# Reshaping a helical minibinder for a Halorussus Roadblock/LAMTOR2 protein

The site on this Roadblock/LAMTOR2 domain-containing protein from Halorussus poses a mixed chemical problem. Exposed strand backbone offers hydrogen bonds, while the neighbouring helix sets hydrophobic surface among charges of both signs. A binder has to cover the greasy parts without leaving polar groups stranded.

Target sequence: MHIRAGERVRQFVQQRVGTSLHCVGAYDMESFSVLYRSDEVERAFSDDGVDEYSELVRTVHRTLYEADRLNSAVGEPRCNLTYYGGMHVLLVPIDEENGVTVALSKESGTQFSEFADECLRRARAEVE

The starting design was a 63-residue minibinder with two helices facing the site: SMEEYFKRRQKEFEQQLFELQAAHDQENTEETREKLNQFLDEFEAFLEAWKRWRRRERRRRRS

Predicted complex (target, then binder):
Amino acid sequence: MHIRAGERVRQFVQQRVGTSLHCVGAYDMESFSVLYRSDEVERAFSDDGVDEYSELVRTVHRTLYEADRLNSAVGEPRCNLTYYGGMHVLLVPIDEENGVTVALSKESGTQFSEFADECLRRARAEVE
Amino acid sequence: SMEEYFKRRQKEFEQQLFELQAAHDQENTEETREKLNQFLDEFEAFLEAWKRWRRRERRRRRS
Repeated sequence: MHIRAGERVRQFVQQRVGTSLHCVGAYDMESFSVLYRSDEVERAFSDDGVDEYSELVRTVHRTLYEADRLNSAVGEPRCNLTYYGGMHVLLVPIDEENGVTVALSKESGTQFSEFADECLRRARAEVE
Repeated sequence: SMEEYFKRRQKEFEQQLFELQAAHDQENTEETREKLNQFLDEFEAFLEAWKRWRRRERRRRRS
């Protein structure tokens, strides 16, 4: 677990987005440490919620590295971004066993999040 | 249990981290940076000790 890497990421992100930063965590395949949480997250999430979040993050990370043929063809995973209705979750793998995760408010969206929303809308639309 | 001990200590380290981050972000000085960096060293040492304990437990259960 690389908590110093997580603190570097926390300082960078917080400087860029301020109050839109909800959570930063560092993880490995067996553990998870909360390196930052906003007051909103502290009030809104129980320890069970943090445990559920950590298991999701580790599962996604493991899955990205298990795609051996794909990774050989297109390169190693660099990040994963999940757009929830109220939050964006960034997973930043450092290596096969370690990473950093960042949770941001939906207001910190980018051009890519708008593109992803369009893809989702088209995929869910019924064919005329 | 040792697992409960490590989890409790982790939460204590996390709470102290939040306090040192707030101090550093409010007053970005050499002192607040040094306190934060020294604490990160302590937290890393704790996490490594927990990792070594987990490895010993896995070997013991398999032998």

Every structure here was computed, and every binding outcome was inferred from such models rather than measured. Each mutant was built from the best design so far, the current lead, and compared with it.

## Q10H

In the binder's first helix, Gln10 hydrogen-bonded to the target's Ser33 and the backbone of Phe32. Histidine was predicted to be tolerated, with no clear gain, so the starting design remained the lead. The ring kept a bond to Ser33 and rested against it but gave up the Phe32 bond, possibly an even trade.

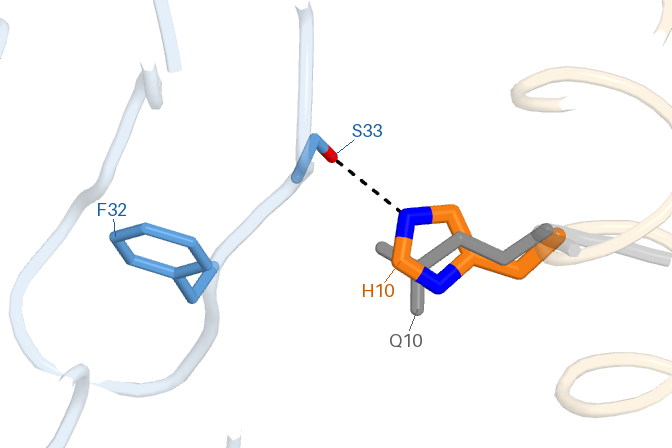
Q10H beside target Phe32 and Ser33, with the old side chain in gray, the new one in orange and target residues in blue. In every panel, a dashed line is a polar contact in that particular model; the text goes by what most predictions agree on, which may be fewer bonds.

## E14W

One turn along, binder Glu14 lay against the target's Val34 and hydrogen-bonded to its backbone. Tryptophan was predicted to weaken binding and was dropped. It preserved both interactions, but binder Gln10 lost its hold on the strand and Lys11 lost its salt bridge to target Asp47. The bulky indole may have shifted the helix, at a cost that new contacts elsewhere did not repay.

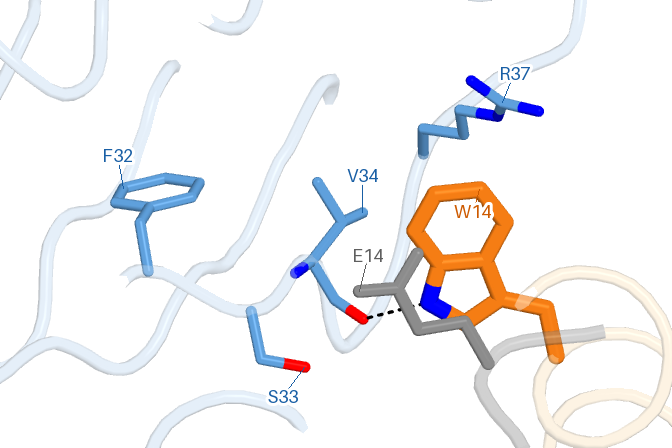
E14W with target Phe32, Ser33, Val34 and Arg37.

## L17H, Q21A and L40I

Binder Leu17 touched the target's Leu35, while Gln21 lay against Glu7 and Arg10 and hydrogen-bonded to Glu7 and the Leu35 backbone. On the second helix, Leu40 covered target Ile3, Arg4 and Glu7.

The triple mutant was a better predicted binder and became the current lead. His17 took over the hydrogen bonds of Gln21 while still touching Leu35, and Ala21 only grazed the target. Ile40 covered the same patch as leucine, and binder Glu44 gained bonds to the backbone of target Ile3 and Arg4. No single replacement could be given the credit.

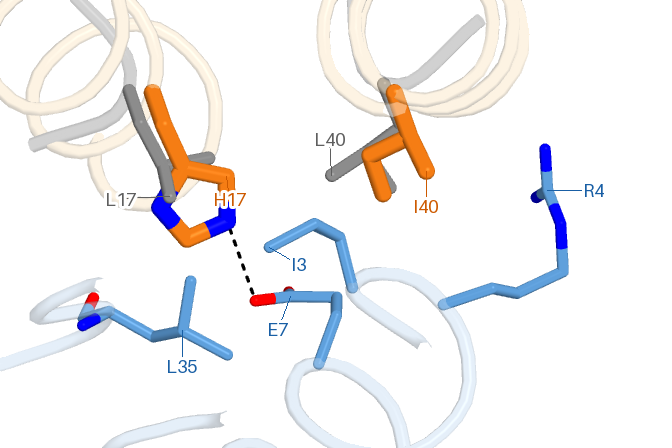
L40I and L17H with target Ile3, Arg4, Glu7 and Leu35.

## N37D

Asn37, in the binder's second helix, hydrogen-bonded to the target's Arg4. Aspartate left predicted binding about level and was not kept. It formed a salt bridge, but binder Asp41 already paired with this arginine, so another negative charge may have had little to add.

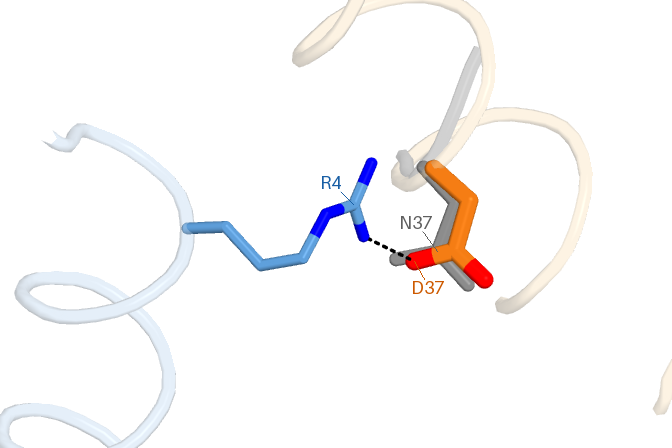
N37D next to target Arg4.

## H17L, F18M and H24N

Binder His17 linked the target's Glu7 and Leu35, Phe18 lay across Val34, Leu35 and Tyr36, and His24 brushed Gln11. Together the replacements had no clear predicted effect, and the lead stood. Leu17 retained only the Leu35 contact, Met18 touched Leu35 and Tyr36, and Asn24 stayed peripheral. The hydrogen bonds of His17 therefore seemed dispensable, at least in this combination.

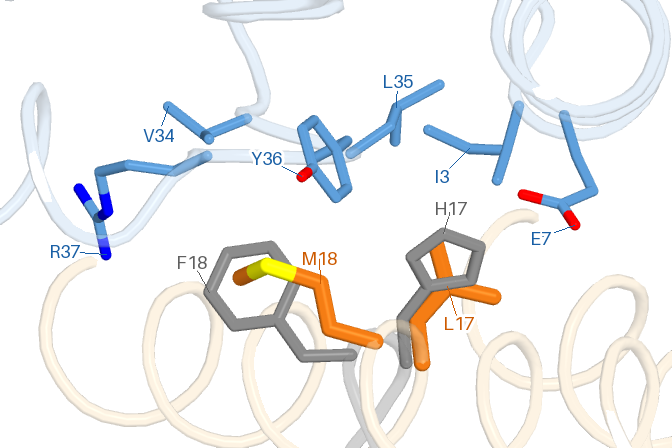
F18M and H17L with target Ile3, Glu7 and Val34 through Arg37.

## E44V

Binder Glu44 touched the target's Ile3 and hydrogen-bonded to the backbone of Ile3 and Arg4. With valine, the design was less likely to bind, by the model, and it was set aside. Val44 still touched Ile3 but made neither bond, and binder Leu47 lost contact with target Met1. Backbone NH groups at the start of a helix lack partners within it, so a carboxylate probably served as a cap that valine could not supply.

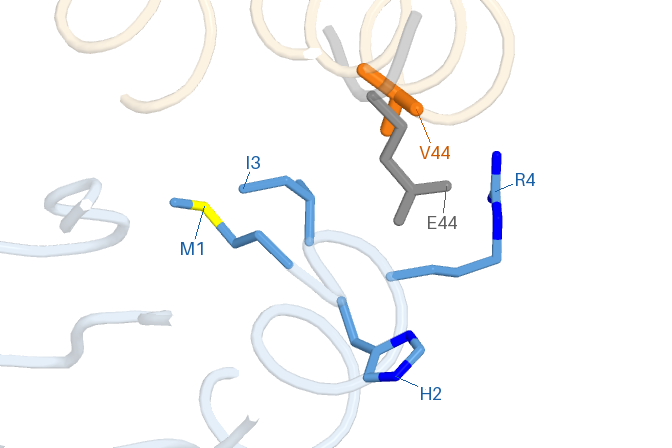
E44V with target Met1, His2, Ile3 and Arg4.

## Q10Y, F18M and N37Q

Binder Gln10 bonded to the target's Phe32 and Ser33, Phe18 covered Val34 through Tyr36, and Asn37 bonded to Arg4. The predicted effect of replacing all three was strongly negative, and the mutant was discarded.

Tyr10 lay against Ser33 and bonded to the Val34 backbone, while binder Glu14 left Val34 for a salt bridge with target Arg37. Met18 lost steady contact, Gln37 hardly reached Arg4, and binder Lys11 came near the like-charged Arg37. Tyrosine may have displaced Glu14, although its role was not isolated.

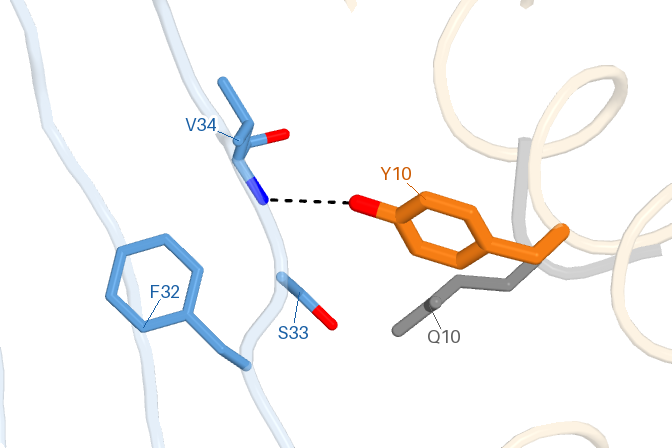
Q10Y with target Phe32, Ser33 and Val34.

## Q10H in the L17H, Q21A, L40I background

In the current lead, binder Gln10 still bonded to the target's Ser33 and the Phe32 backbone. This time histidine was predicted to strengthen binding, and it was carried forward. As before, the ring bonded to Ser33 and lay against it, while binder Glu14 lost its contact with that serine. The contacts did not explain the different outcome, but a replacement that is neutral in one background can evidently be favored in another.

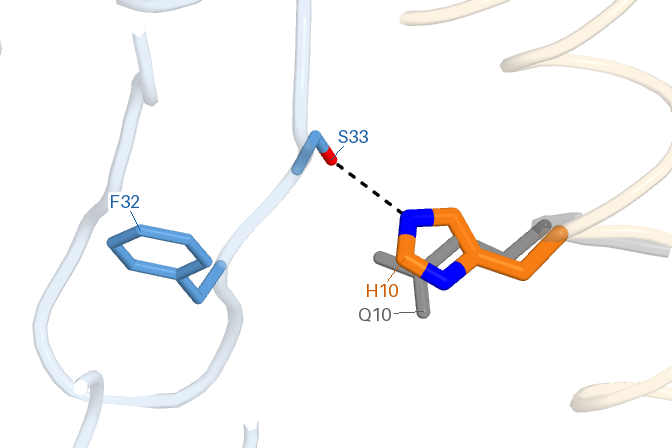
Q10H with target Phe32 and Ser33.

## F18M

Binder Phe18 now rested on the target's Val34, Leu35 and Arg37. Methionine alone was predicted to be tolerated, without displacing the lead. It reached the same residues, although binder His17 lost its bond to the Leu35 backbone. This patch appeared to accept a flexible hydrophobic chain about as readily as an aromatic ring.

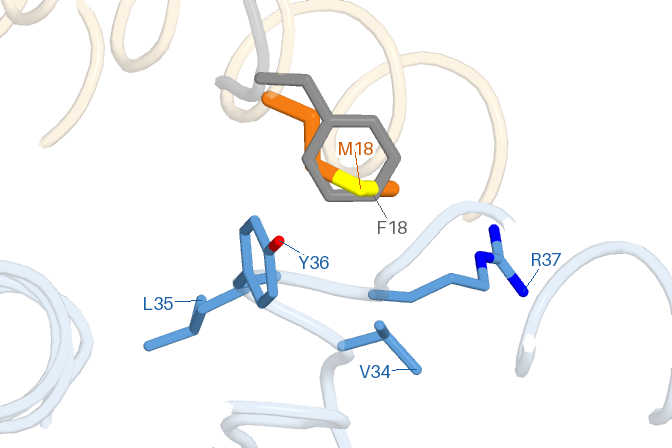
F18M with target Val34, Leu35, Tyr36 and Arg37.

## F39H

Phe39, in the binder's second helix, made no lasting contact with the target. Histidine was predicted to be advantageous, and this mutant became the current lead. His39 did not engage the target either. Binder His17 gained contact with target Glu7 while losing its Leu35 backbone bond, and Phe18 reached Tyr36. A subtle resettling of the two helices was plausible, but the contacts gave no firm explanation.

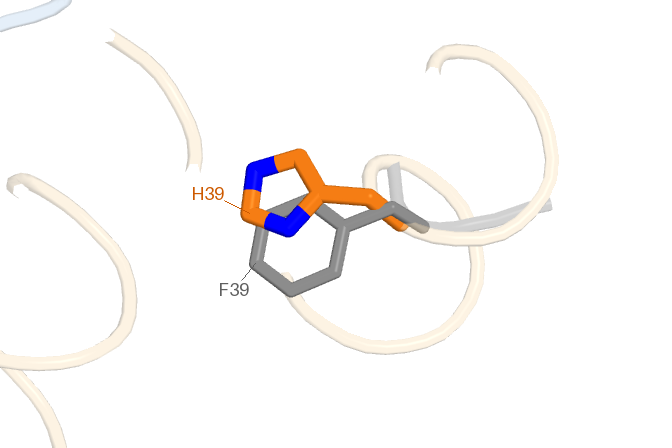
F39H, with no target residue close enough to be drawn.

## I40E

Binder Ile40 covered the target's Ile3, Arg4 and Glu7. Glutamate made a poorer predicted binder and was rejected. It covered the same residues and formed a salt bridge with Arg4, but sat close to the negative Glu7, and binder Asn37 and Glu44 lost their hydrogen bonds to Arg4. Placing a polar group over partly hydrophobic surface was a likely cost, perhaps compounded by repulsion.

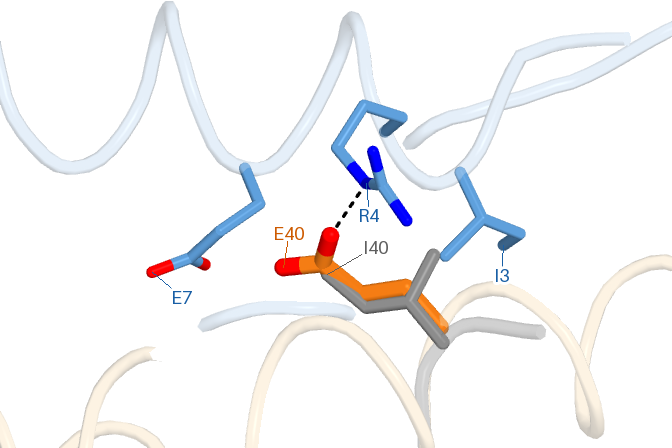
I40E with target Ile3, Arg4 and Glu7.

## K11N, D25P and E44D

Binder Lys11 and Asp25 formed salt bridges with the target's Asp47 and Arg10, respectively, and Glu44 bonded to the backbone of Met1, Ile3 and Arg4. The combination was predicted to be severely damaging, so the lead was unchanged.

Both salt bridges vanished, and the shorter Asp44 bonded to the backbone of Met1, His2 and Ile3, no longer reaching Arg4. Proline, which lacks a backbone NH, may also have disturbed the first helix. These possible causes could not be separated.

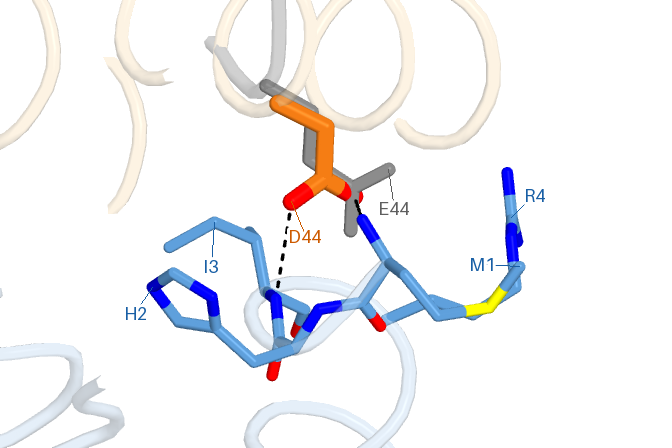
E44D with target Met1, His2, Ile3 and Arg4.

## F18M, H24N and R56E

Binder Phe18 spanned the target's Val34 through Arg37, His24 skimmed Gln11, and Arg56 had no persistent partner on the target. By the model, this mutant was about as likely to bind as the lead, which was retained. Met18 kept most of the patch but lost Val34, while Asn24 and Glu56 remained marginal or out of contact. That distance probably explained why even a charge reversal was accommodated.

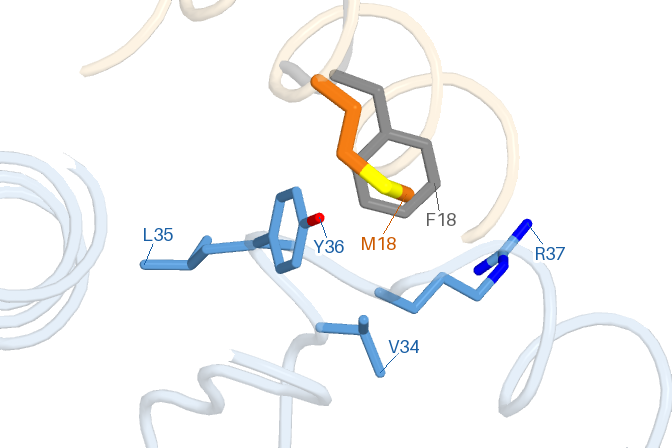
F18M with target Val34, Leu35, Tyr36 and Arg37.

## F43Q

From the second helix, binder Phe43 touched both Ile3 on the target's helix and Ser33 on its strand. The predicted effect of glutamine was negative, and phenylalanine stayed. Gln43 touched only Ile3. Despite some new contacts elsewhere, the smaller, polar side chain probably filled the space between helix and strand less well.

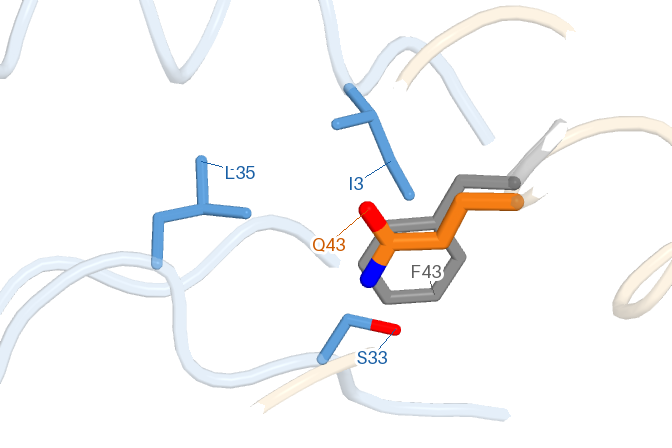
F43Q with target Ile3, Ser33 and Leu35.

## N37D with His10 and His39 present

Binder Asn37 still hydrogen-bonded to the target's Arg4. Aspartate again made no clear difference to predicted binding and was not adopted. The salt bridge reappeared, suggesting that charge offered little over a neutral hydrogen bond here in either background.

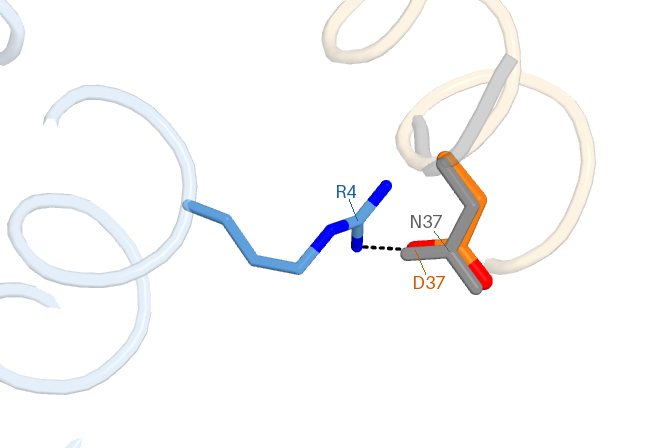
N37D facing target Arg4.

## H17R

Binder His17 lay against the target's Glu7 and Leu35 and hydrogen-bonded to Glu7. Arginine was predicted to weaken binding greatly and was not carried forward.

Arg17 made a salt bridge with Glu7 and a bond to the Leu35 backbone, but it approached the target's positive Arg10. Binder Glu14 stopped resting against Val34, and Phe18 lost Tyr36 and Arg37. Since histidine and leucine had both been accommodated, the length and charge of arginine were the likely trouble.

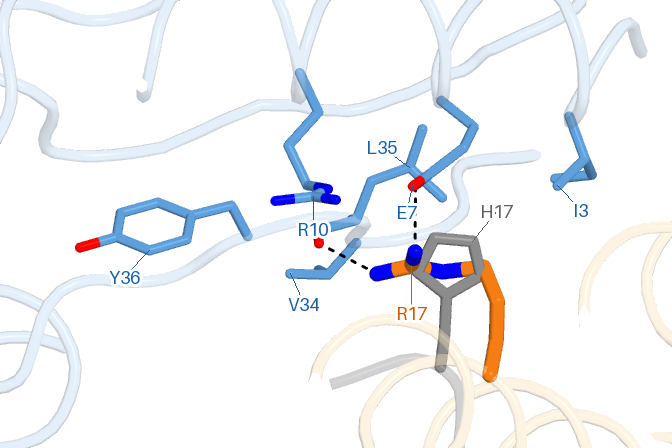
H17R with target Ile3, Glu7, Arg10 and Val34 through Tyr36.

## I40Q

Binder Ile40 lay over the target's Ile3, Arg4 and Glu7. Glutamine gave a poorer predicted binder, leaving the lead in place. It touched the same residues, but binder Glu44 exchanged its bond to the Arg4 backbone for one to His2, as it had with I40E. Because this neutral side chain also fared worse, lost hydrophobic character explained the pair of results better than repulsion alone.

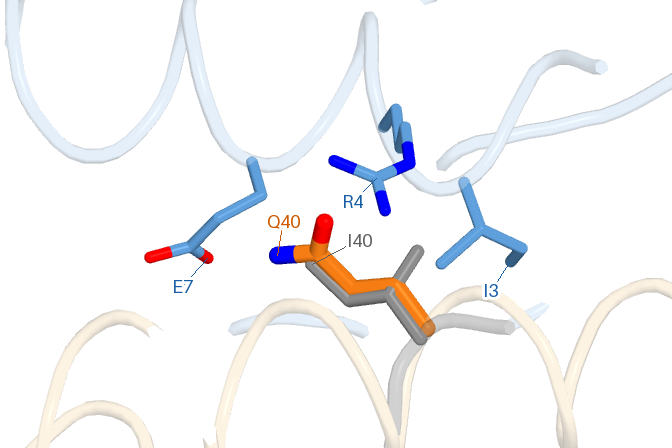
I40Q with target Ile3, Arg4 and Glu7.

## The resulting design

The best design carried Q10H, L17H, Q21A, F39H and L40I. It was a far better predicted binder than the start, with a confidently modelled interface.

Its sequence was: SMEEYFKRRHKEFEQQHFELAAAHDQENTEETREKLNQHIDEFEAFLEAWKRWRRRERRRRRS

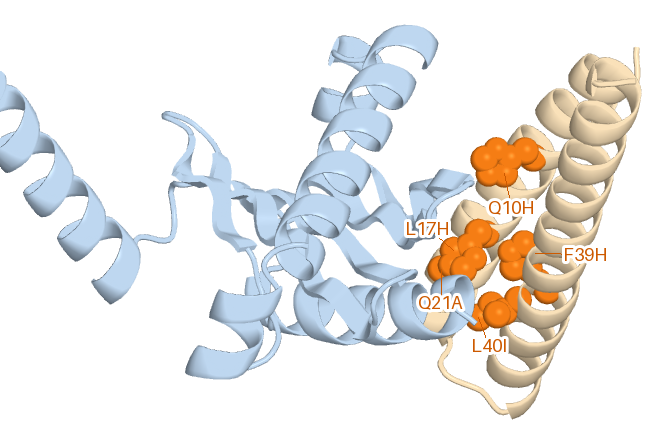
The whole final complex, with the target in pale blue, the binder in pale orange and side chains that differ from the start as orange spheres.

## What the predictions favor at this site

Around the target's Ile3, the predictions favor hydrophobic cover from the binder's second helix: isoleucine at position 40 and phenylalanine at 43, with glutamate at 44 capping the exposed backbone. Asparagine or aspartate at 37 suits target Arg4.

Along the target's strand, they favor histidine at binder position 10, depending on background, and glutamate at 14. Position 17 suits a compact residue, histidine or apparently leucine, and 18 takes phenylalanine or methionine. The flanking salt bridges from binder Lys11 and Asp25 seem worth keeping, though neither was tested alone. Away from the interface, histidine is favored over phenylalanine at 39.

The models argue against tryptophan at binder position 14, arginine at 17, polar side chains at 40 and 43, and valine at 44. A new salt bridge is not enough by itself. The target's Glu7 lies near both Arg4 and Arg10, so a charge that attracts one can be repelled by its neighbour.